# Minibinder interface review: an HTH asnC-type domain-containing protein

The binder covers an exposed strand edge and the neighbouring helical surface of an HTH asnC-type domain-containing protein from Gammaproteobacteria. The strand offers backbone hydrogen bonds, while the helical surface mixes leucines with serines and glutamates.

Target sequence: MNALDKFDLNILRLLQQDATFSNAQLSERVNLSPSQCHRRVKRLEQEGFIHHYVALLDHRKLGISVHAVVIIKVRDVSREAKETFKRQIQHYDLVTECWAIAGDKDVMLKIVAPSLEVYSDFLSEQILSMPNVASAESYLLLDNMKYTTEVPIQP

Starting binder, 92 residues: GRFKKGMNASPNHFTFDLDEAKEFHDLFIKEEGLENVDANSEEFKAAARKFAEKVADDVFEDVPDSPIARTTKALYVNLLAGVFVRLGRERQ

The two are predicted to dock like this:
């Protein structure tokens, strides 16, 4: 059984910042040989500590000008209705996150769109037309003050 | 105002309640006399937008004017008008 040591944790912290580091670059930063970095990264991948790699895109340069949070109240909170909602939401590319939430409301959506017209059409025709939706609260996101995919990796 | 029931609005936020929107749709059809007008027509769509603007004027009555508030209100109008057209099509 392999526990994470300090070198593993340092590799994970670095890869969260830039997954294009070569084994040579990692070895310099964590004080291991390049071959040791290679084996450790492969093990971290195989054991599932590293799930997969993706590129993070510049939404503004790609014409994605609308970012919004939508908070939904549903009519039916049963497990069956939740699974139906979950299945339906998978088809919507504009929805980048969907969370069941605790409290007075039921679901949080993160939505991106190239324009307010596309956003409003999507809400009215796809989201608000779902039978289980009772209400939606729309919050336009204005100033992005902080964004990171990094998680803190410490005991 | 007569449309400001459980609806809440602020410069960058609003609540859209579908049961209330359906009530507003029924008033829209009745007050504009649109029971026999094709929901896909430009006449119906223009009337829907105009009525949605009246609703939005009431809902956003207490929201201070600003560029973001105008954007948020325009989004609300688009959503409500879209719902009016969809519900009109479903009735037909």
């Amino acid at each position: 059984m392999n526990a994470l040591d300090k070198f593993d944790l340092n590799i994970l912290r670095l890869l969260q910042q830039d997954a294009t580091f070569s084994n040579a670059q990692l070895s310099e930063r964590v004080n291991l040989s390049p071959s040791q970095c290679h084996r450790r990264v492969k093990r971290l991948e195989q054991e599932g500590f590293i799930h997969h790699y993706v590129a993070l895109l510049d939404h503004r340069k790609l014409g994605i000008s609308v970012h919004a949070v939508v908070i939904i109240k549903v009519r039916d909170v049963s497990r069956e209705a939740k699974e139906t909602f979950k299945r339906q939401i998978q088809h919507y590319d504009l929805v980048t996150e969907c969370w069941a939430i605790a409290g007075d409301k039921d679901v949080m959506l993160k939505i991106v769109a190239p324009s307010l017209e596309v956003y409003s059409d999507f809400l009215s025709e796809q989201i608000l037309s779902m039978p289980n939706v009772a209400s939606a609260e729309s919050y336009l996101l204005l100033d992005n003050m902080k964004y990171t995919t990094e998680v803190p990796i410490q005991p | 105002g007569r449309f400001k029931k459980g609806m809440n609005a602020s410069p960058n936020h609003f609540t859209f309640d579908l049961d209330e929107a359906k009530e507003f749709h029924d008033l829209f059809i009745k007050e504009e006399g649109l029971e026999n007008v094709d929901a896909n027509s430009e006449e119906f769509k223009a009337a829907a937008r105009k009525f949605a603007e009246k609703v939005a004027d009431d809902v956003f009555e207490d929201v201070p004017d600003s560029p973001i508030a105008r954007t948020t209100k325009a989004l609300y109008v688009n959503l409500l008008a879209g719902v009016f057209v969809r519900l009109g099509r479903e009735r037909q």

The binder pairs its second strand with target residues Ala134 to Leu140 and lays its third helix along target residues Leu116 to Leu128. All structures and changes in binding described here come from computation, not experiment. Each mutant carries edits to the binder and is compared with its parent, the best design up to that point.

## The paired strand and its flanks

The first mutant combines F16W and I68M. Binder Phe16 rests against target Leu128 and pairs its backbone with target Ala136, while binder Ile68 touches target Leu142. Predicted binding is weaker. No reliable bound arrangement emerges; tryptophan may be too large here, but the edits cannot be separated.

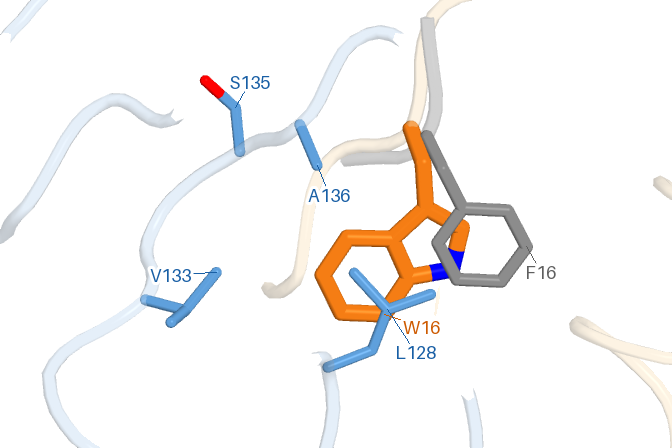
F16W, with the old side chain gray, the new one orange, and target Leu128, Val133, Ser135 and Ala136 blue. These views use one predicted model apiece and draw its polar contacts as dashes; only those that persist from model to model count as bonds in the text.

N12Y changes a loop residue that shares a backbone hydrogen bond with target Leu140 and touches target Leu142. Predicted binding is about the same, and the parent stays. Tyrosine keeps the Leu142 contact, but the hydrogen bond goes and binder Thr71 leaves target Leu116. The ring's packing may offset these losses.

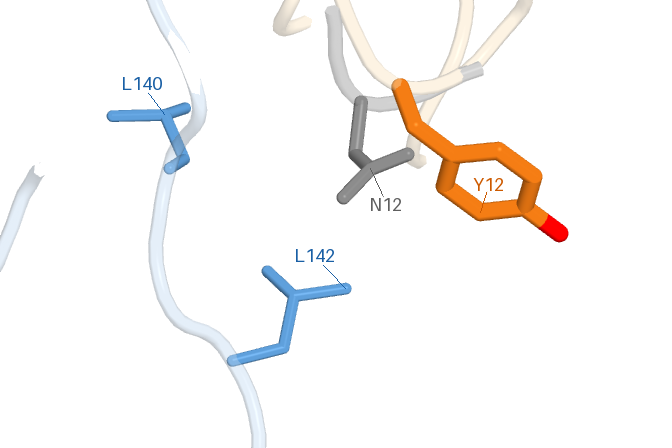
N12Y beside target Leu140 and Leu142.

K22W replaces a lysine close to the like-charged target Arg75. Its companion, R86F, replaces an arginine that hydrogen-bonds to the backbone of target Ser124 and Leu128 and touches Ser129. The pair comes out behind in the prediction, with no dependable pose. Phenylalanine cannot donate those bonds, which may outweigh any relief from repulsion.

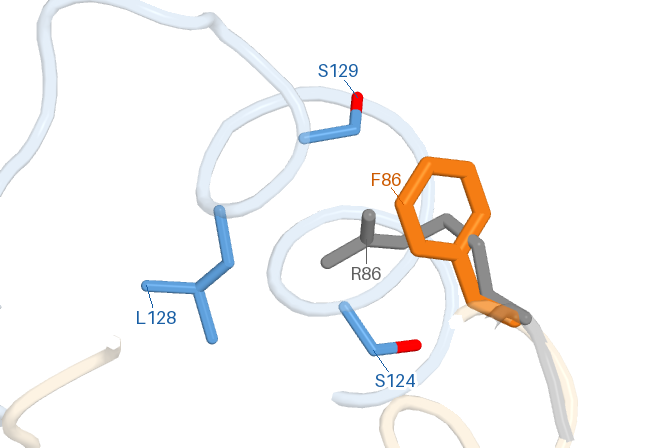
R86F, overlaid on the parent's pose, near target Ser124, Leu128 and Ser129.

F14R comes with G82L. Binder Phe14 pairs with and leans against target Ser138, whereas binder Gly82 has no steady target contact. The edits are predicted to impair binding. The complex is left uncertain, and either a charge in the strand or bulk on the helix could be responsible.

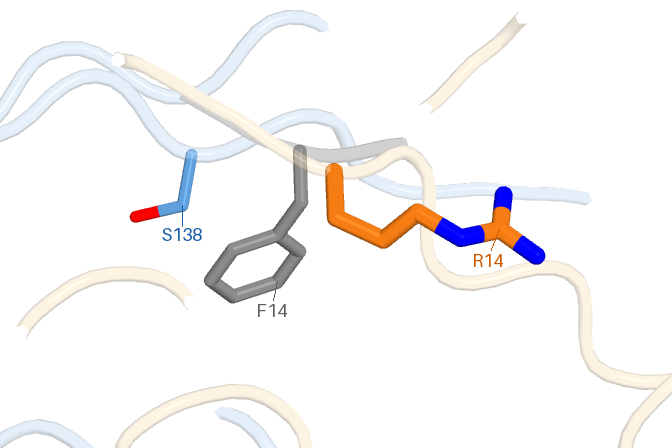
F14R next to target Ser138.

D19W and T72W replace an aspartate salt-bridged to target Arg75 and a threonine that grazes target Leu140. Predicted binding is weaker, and the binder cannot be placed with confidence. Losing the charge pair and fitting two large rings are both plausible costs.

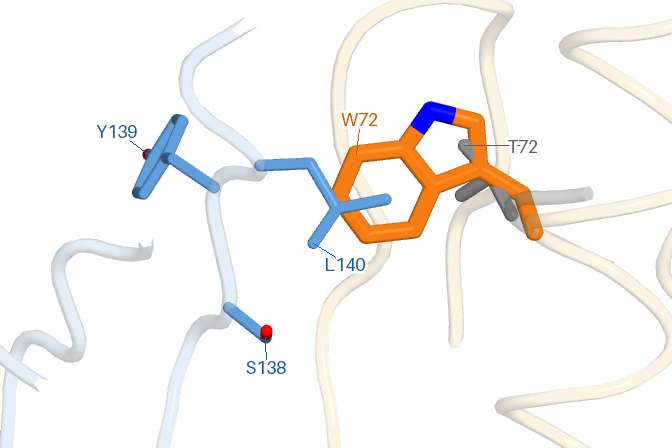
T72W with target Ser138, Tyr139 and Leu140.

F14Y and D17I alter strand residues lying against target Ser138 and Ser135, respectively. The mutant comes out about level in the prediction and is not kept. Both new residues preserve the old contacts, suggesting some tolerance. Elsewhere, binder Leu75 trades target Ser120 for Leu116, and binder Leu18 loses its packing against target Val133 and Ala134.

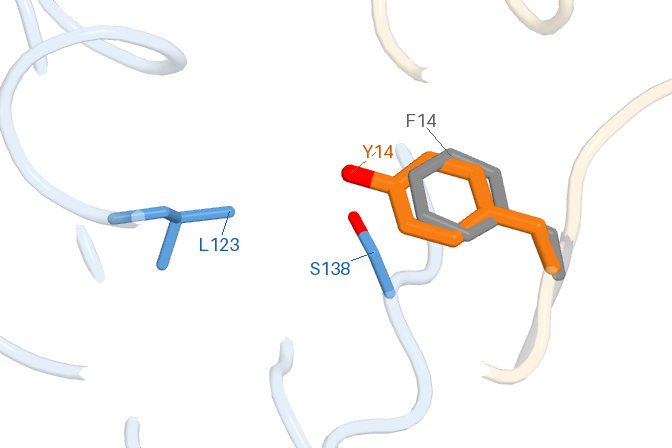
F14Y near target Leu123 and Ser138.

H13G removes a histidine that touches and hydrogen-bonds to target Tyr139, while T71K replaces a threonine against target Leu116. Predicted binding is much stronger, and this mutant becomes the parent. Binder Gly13 only brushes target Ser138 and Tyr139, binder Lys71 still meets Leu116, and binder Arg86 loses its bond to target Ser124. These contacts do not explain the gain, and neither edit can be credited alone.

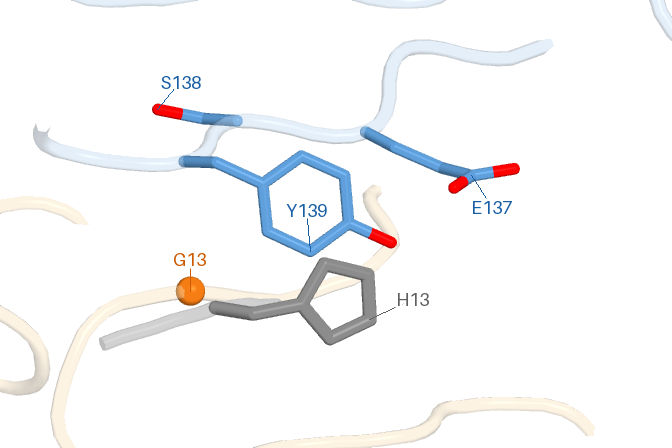
H13G opposite target Glu137, Ser138 and Tyr139.

## The helical face and the end of the strand

T15V and L79Q change a threonine touching target Glu137 and a leucine nestled among target Ser120, Leu123, Ser124 and Leu128. The mutant falls far behind in the prediction and has no trustworthy pose. A polar amide may suit the target's leucines poorly, though this pair does not isolate it.

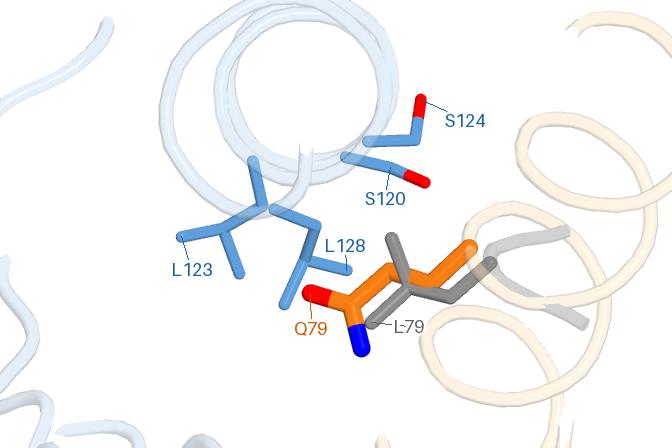
L79Q among target Ser120, Leu123, Ser124 and Leu128.

L75P replaces a leucine of the third helix that lies against target Tyr119 and Ser120. It is predicted to impair binding severely. No clear docking remains, probably because proline, lacking a backbone NH, distorts the helix that presents this face.

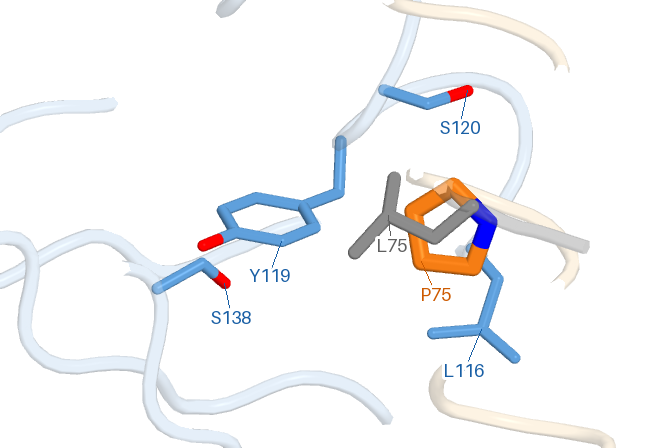
L75P near target Leu116, Tyr119 and Ser120.

L18T is paired with A74R. Binder Leu18, just past the strand in the first helix, touches target Val133 and Ala134 and shares a backbone bond with the latter; binder Ala74 makes no steady contact. The mutant comes out ahead in the prediction, and both edits carry forward.

Binder Thr18 keeps the backbone bond and adds hydrogen bonds to target Arg75 and the backbone of target Val133 and Ala134. Binder Arg74 and Leu75 reach target Leu116, and binder Lys71 and Leu75 reach target Leu140, although binder Leu79 leaves target Ser120. A small hydroxyl-bearing residue seems suited to the exposed strand end, but the added helix packing could matter as much.

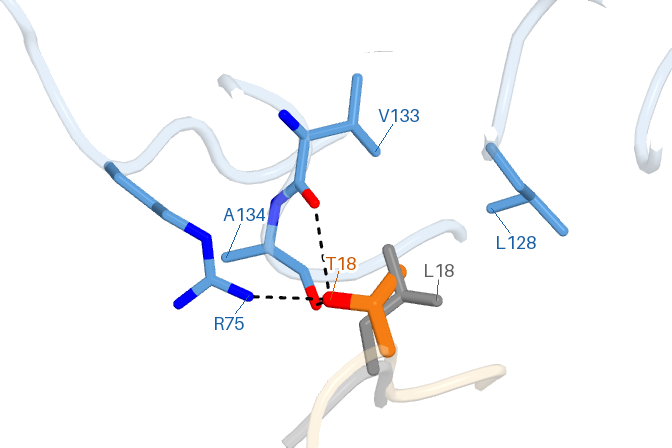
L18T with target Arg75, Leu128, Val133 and Ala134.

## The middle of the strand and the helix alongside

F14Y now accompanies G82L. Binder Phe14 pairs with target Ser138, and binder Gly82 skims target Ser124 and Glu125. Predicted binding is much weaker, with no reliable placement. Because F14Y is tolerated alongside D17I, suspicion falls on leucine crowding the space that glycine leaves open.

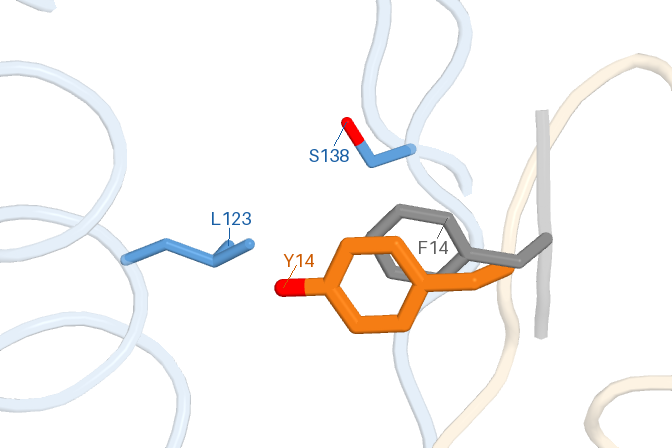
F14Y beside target Leu123 and Ser138.

F16D and G82S replace the ring against target Leu128 and that same glycine near target Ser124 and Glu125. Together they are predicted to impair binding greatly. The new contacts are unresolved. Putting a carboxylate beside a leucine is probably costly, and serine may add crowding.

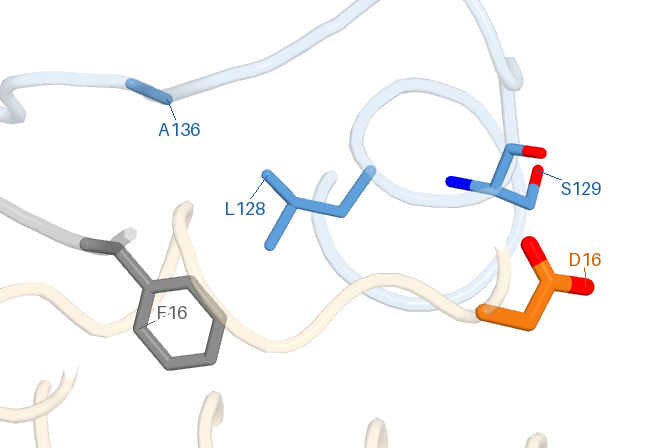
F16D, overlaid on the parent's pose, near target Leu128, Ser129 and Ala136.

F14S takes the ring away from target Ser138, and L79Y replaces the leucine touching target Leu123, Ser124 and Leu128. This mutant comes out far behind in the prediction, without a credible complex. Serine may leave a gap, tyrosine may overfill its site, or both.

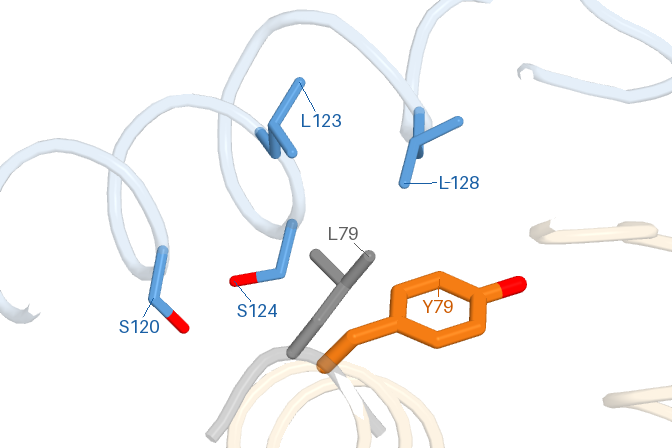
L79Y facing target Ser120, Leu123, Ser124 and Leu128.

F14Y and L79K edit the same two residues, one against target Ser138 and the other against target Leu123, Ser124 and Leu128. Predicted binding is again much weaker, and the pose is uncertain. Given the earlier tolerance of tyrosine, a long, charged side chain among the target's leucines is the likelier cause.

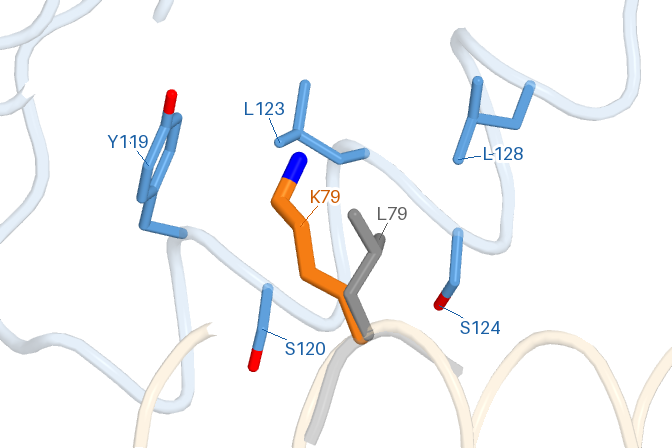
L79K, overlaid on the parent's pose, near target Leu123, Ser124 and Leu128.

## The contact between the helices

L79Q alone replaces the leucine that meets target Leu123, Ser124 and Leu128. It is predicted to impair binding sharply. Glutamine touches target Ser120 and Leu123, and its amide probably pays for leaving water without finding a hydrogen-bond partner. This edit could therefore account for the earlier result with T15V.

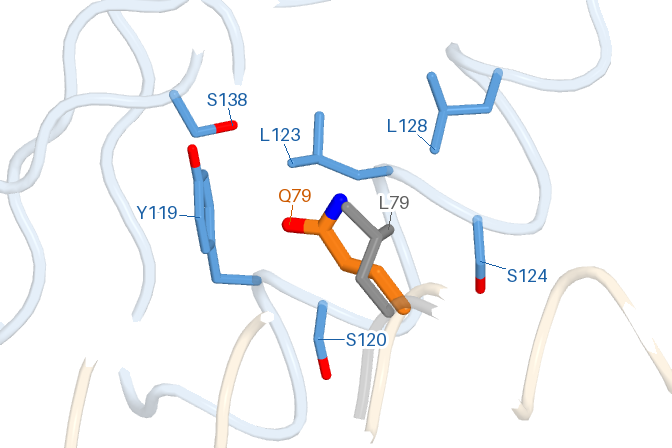
L79Q with nearby target residues, including Ser120, Leu123, Ser124 and Leu128.

N78L changes an asparagine in only glancing contact with target Glu117 and Ser120. The edit is predicted to improve binding and joins the parent. Leucine settles against target Leu116 and Glu117, plausibly extending the nonpolar contact; it also generally favors a helix more than asparagine does.

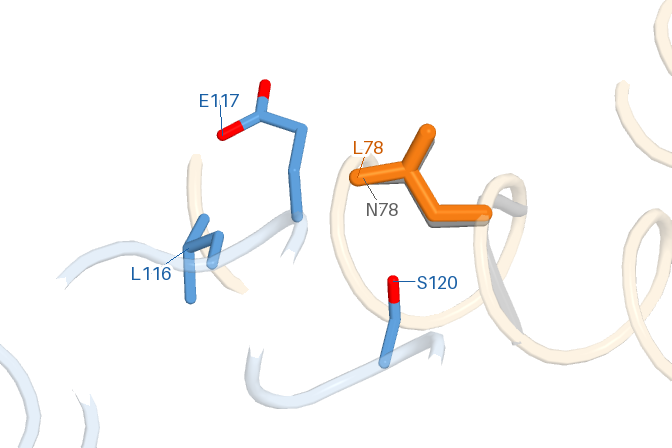
N78L beside target Leu116, Glu117 and Ser120.

Y76F alters a residue with no steady target contact, while L79T shortens the leucine against target Leu123, Ser124 and Leu128. Predicted binding is stronger, and both edits are kept. Binder Thr79 touches only target Leu123, and binder Phe76 still has no steady contact. Binder Leu78 shifts from target Leu116 to Ser120, while binder Arg74 picks up target Leu116 and binder Thr18 picks up target Val133. Compact threonine may fit where longer polar side chains do not, or Y76F may help through the binder's own fold.

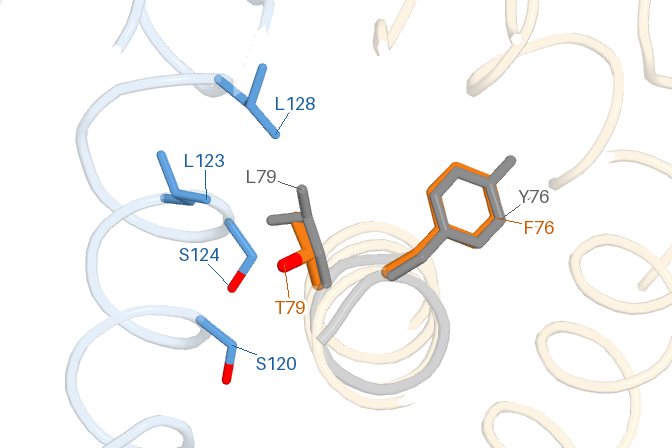
L79T and Y76F with target Ser120, Leu123, Ser124 and Leu128.

## The interface as a whole

This last mutant is the best design overall, with predicted binding much stronger than at the start. It carries H13G, L18T, T71K, A74R, Y76F, N78L and L79T, of which only N78L is assessed alone.

Final sequence: GRFKKGMNASPNGFTFDTDEAKEFHDLFIKEEGLENVDANSEEFKAAARKFAEKVADDVFEDVPDSPIARKTKRLFVLTLAGVFVRLGRERQ

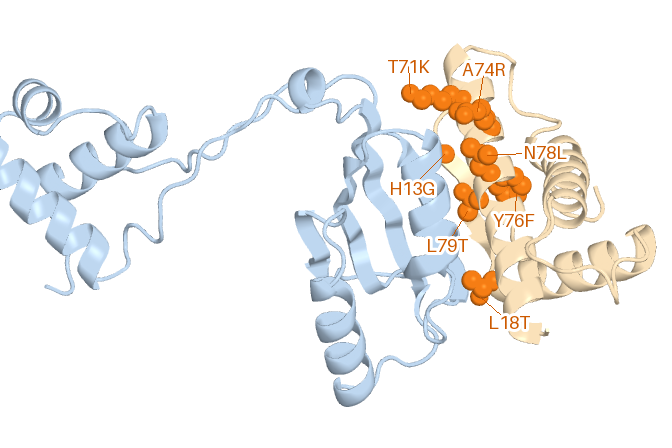
The final complex, with the target pale blue, the binder pale orange, and side chains that differ from the start as orange spheres.

The predictions favor a binder whose backbone at positions 12, 14, 16 and 18 pairs with target Leu140, Ser138, Ala136 and Ala134. The preferred designs keep an aromatic ring at 14 and phenylalanine at 16, and offer threonine at 18 and aspartate at 19 to target Arg75. Binder position 13 needs no side chain, at least with lysine at 71.

On the binder's third helix, they favor the long side chains of Lys71 and Arg74 over target Leu116, leucines at 75 and 78, and leucine at 79 or, together with Phe76, threonine. Binder position 82 is best left as glycine, and binder Arg86 supplies hydrogen bonds to the target backbone, with binder Arg89 salt-bridged to target Glu125 nearby.

The clearest things to avoid are proline at 75 and glutamine at 79. Paired edits also argue, less directly, against lysine or tyrosine at 79, bulk at 82, and removing the rings at 14 and 16.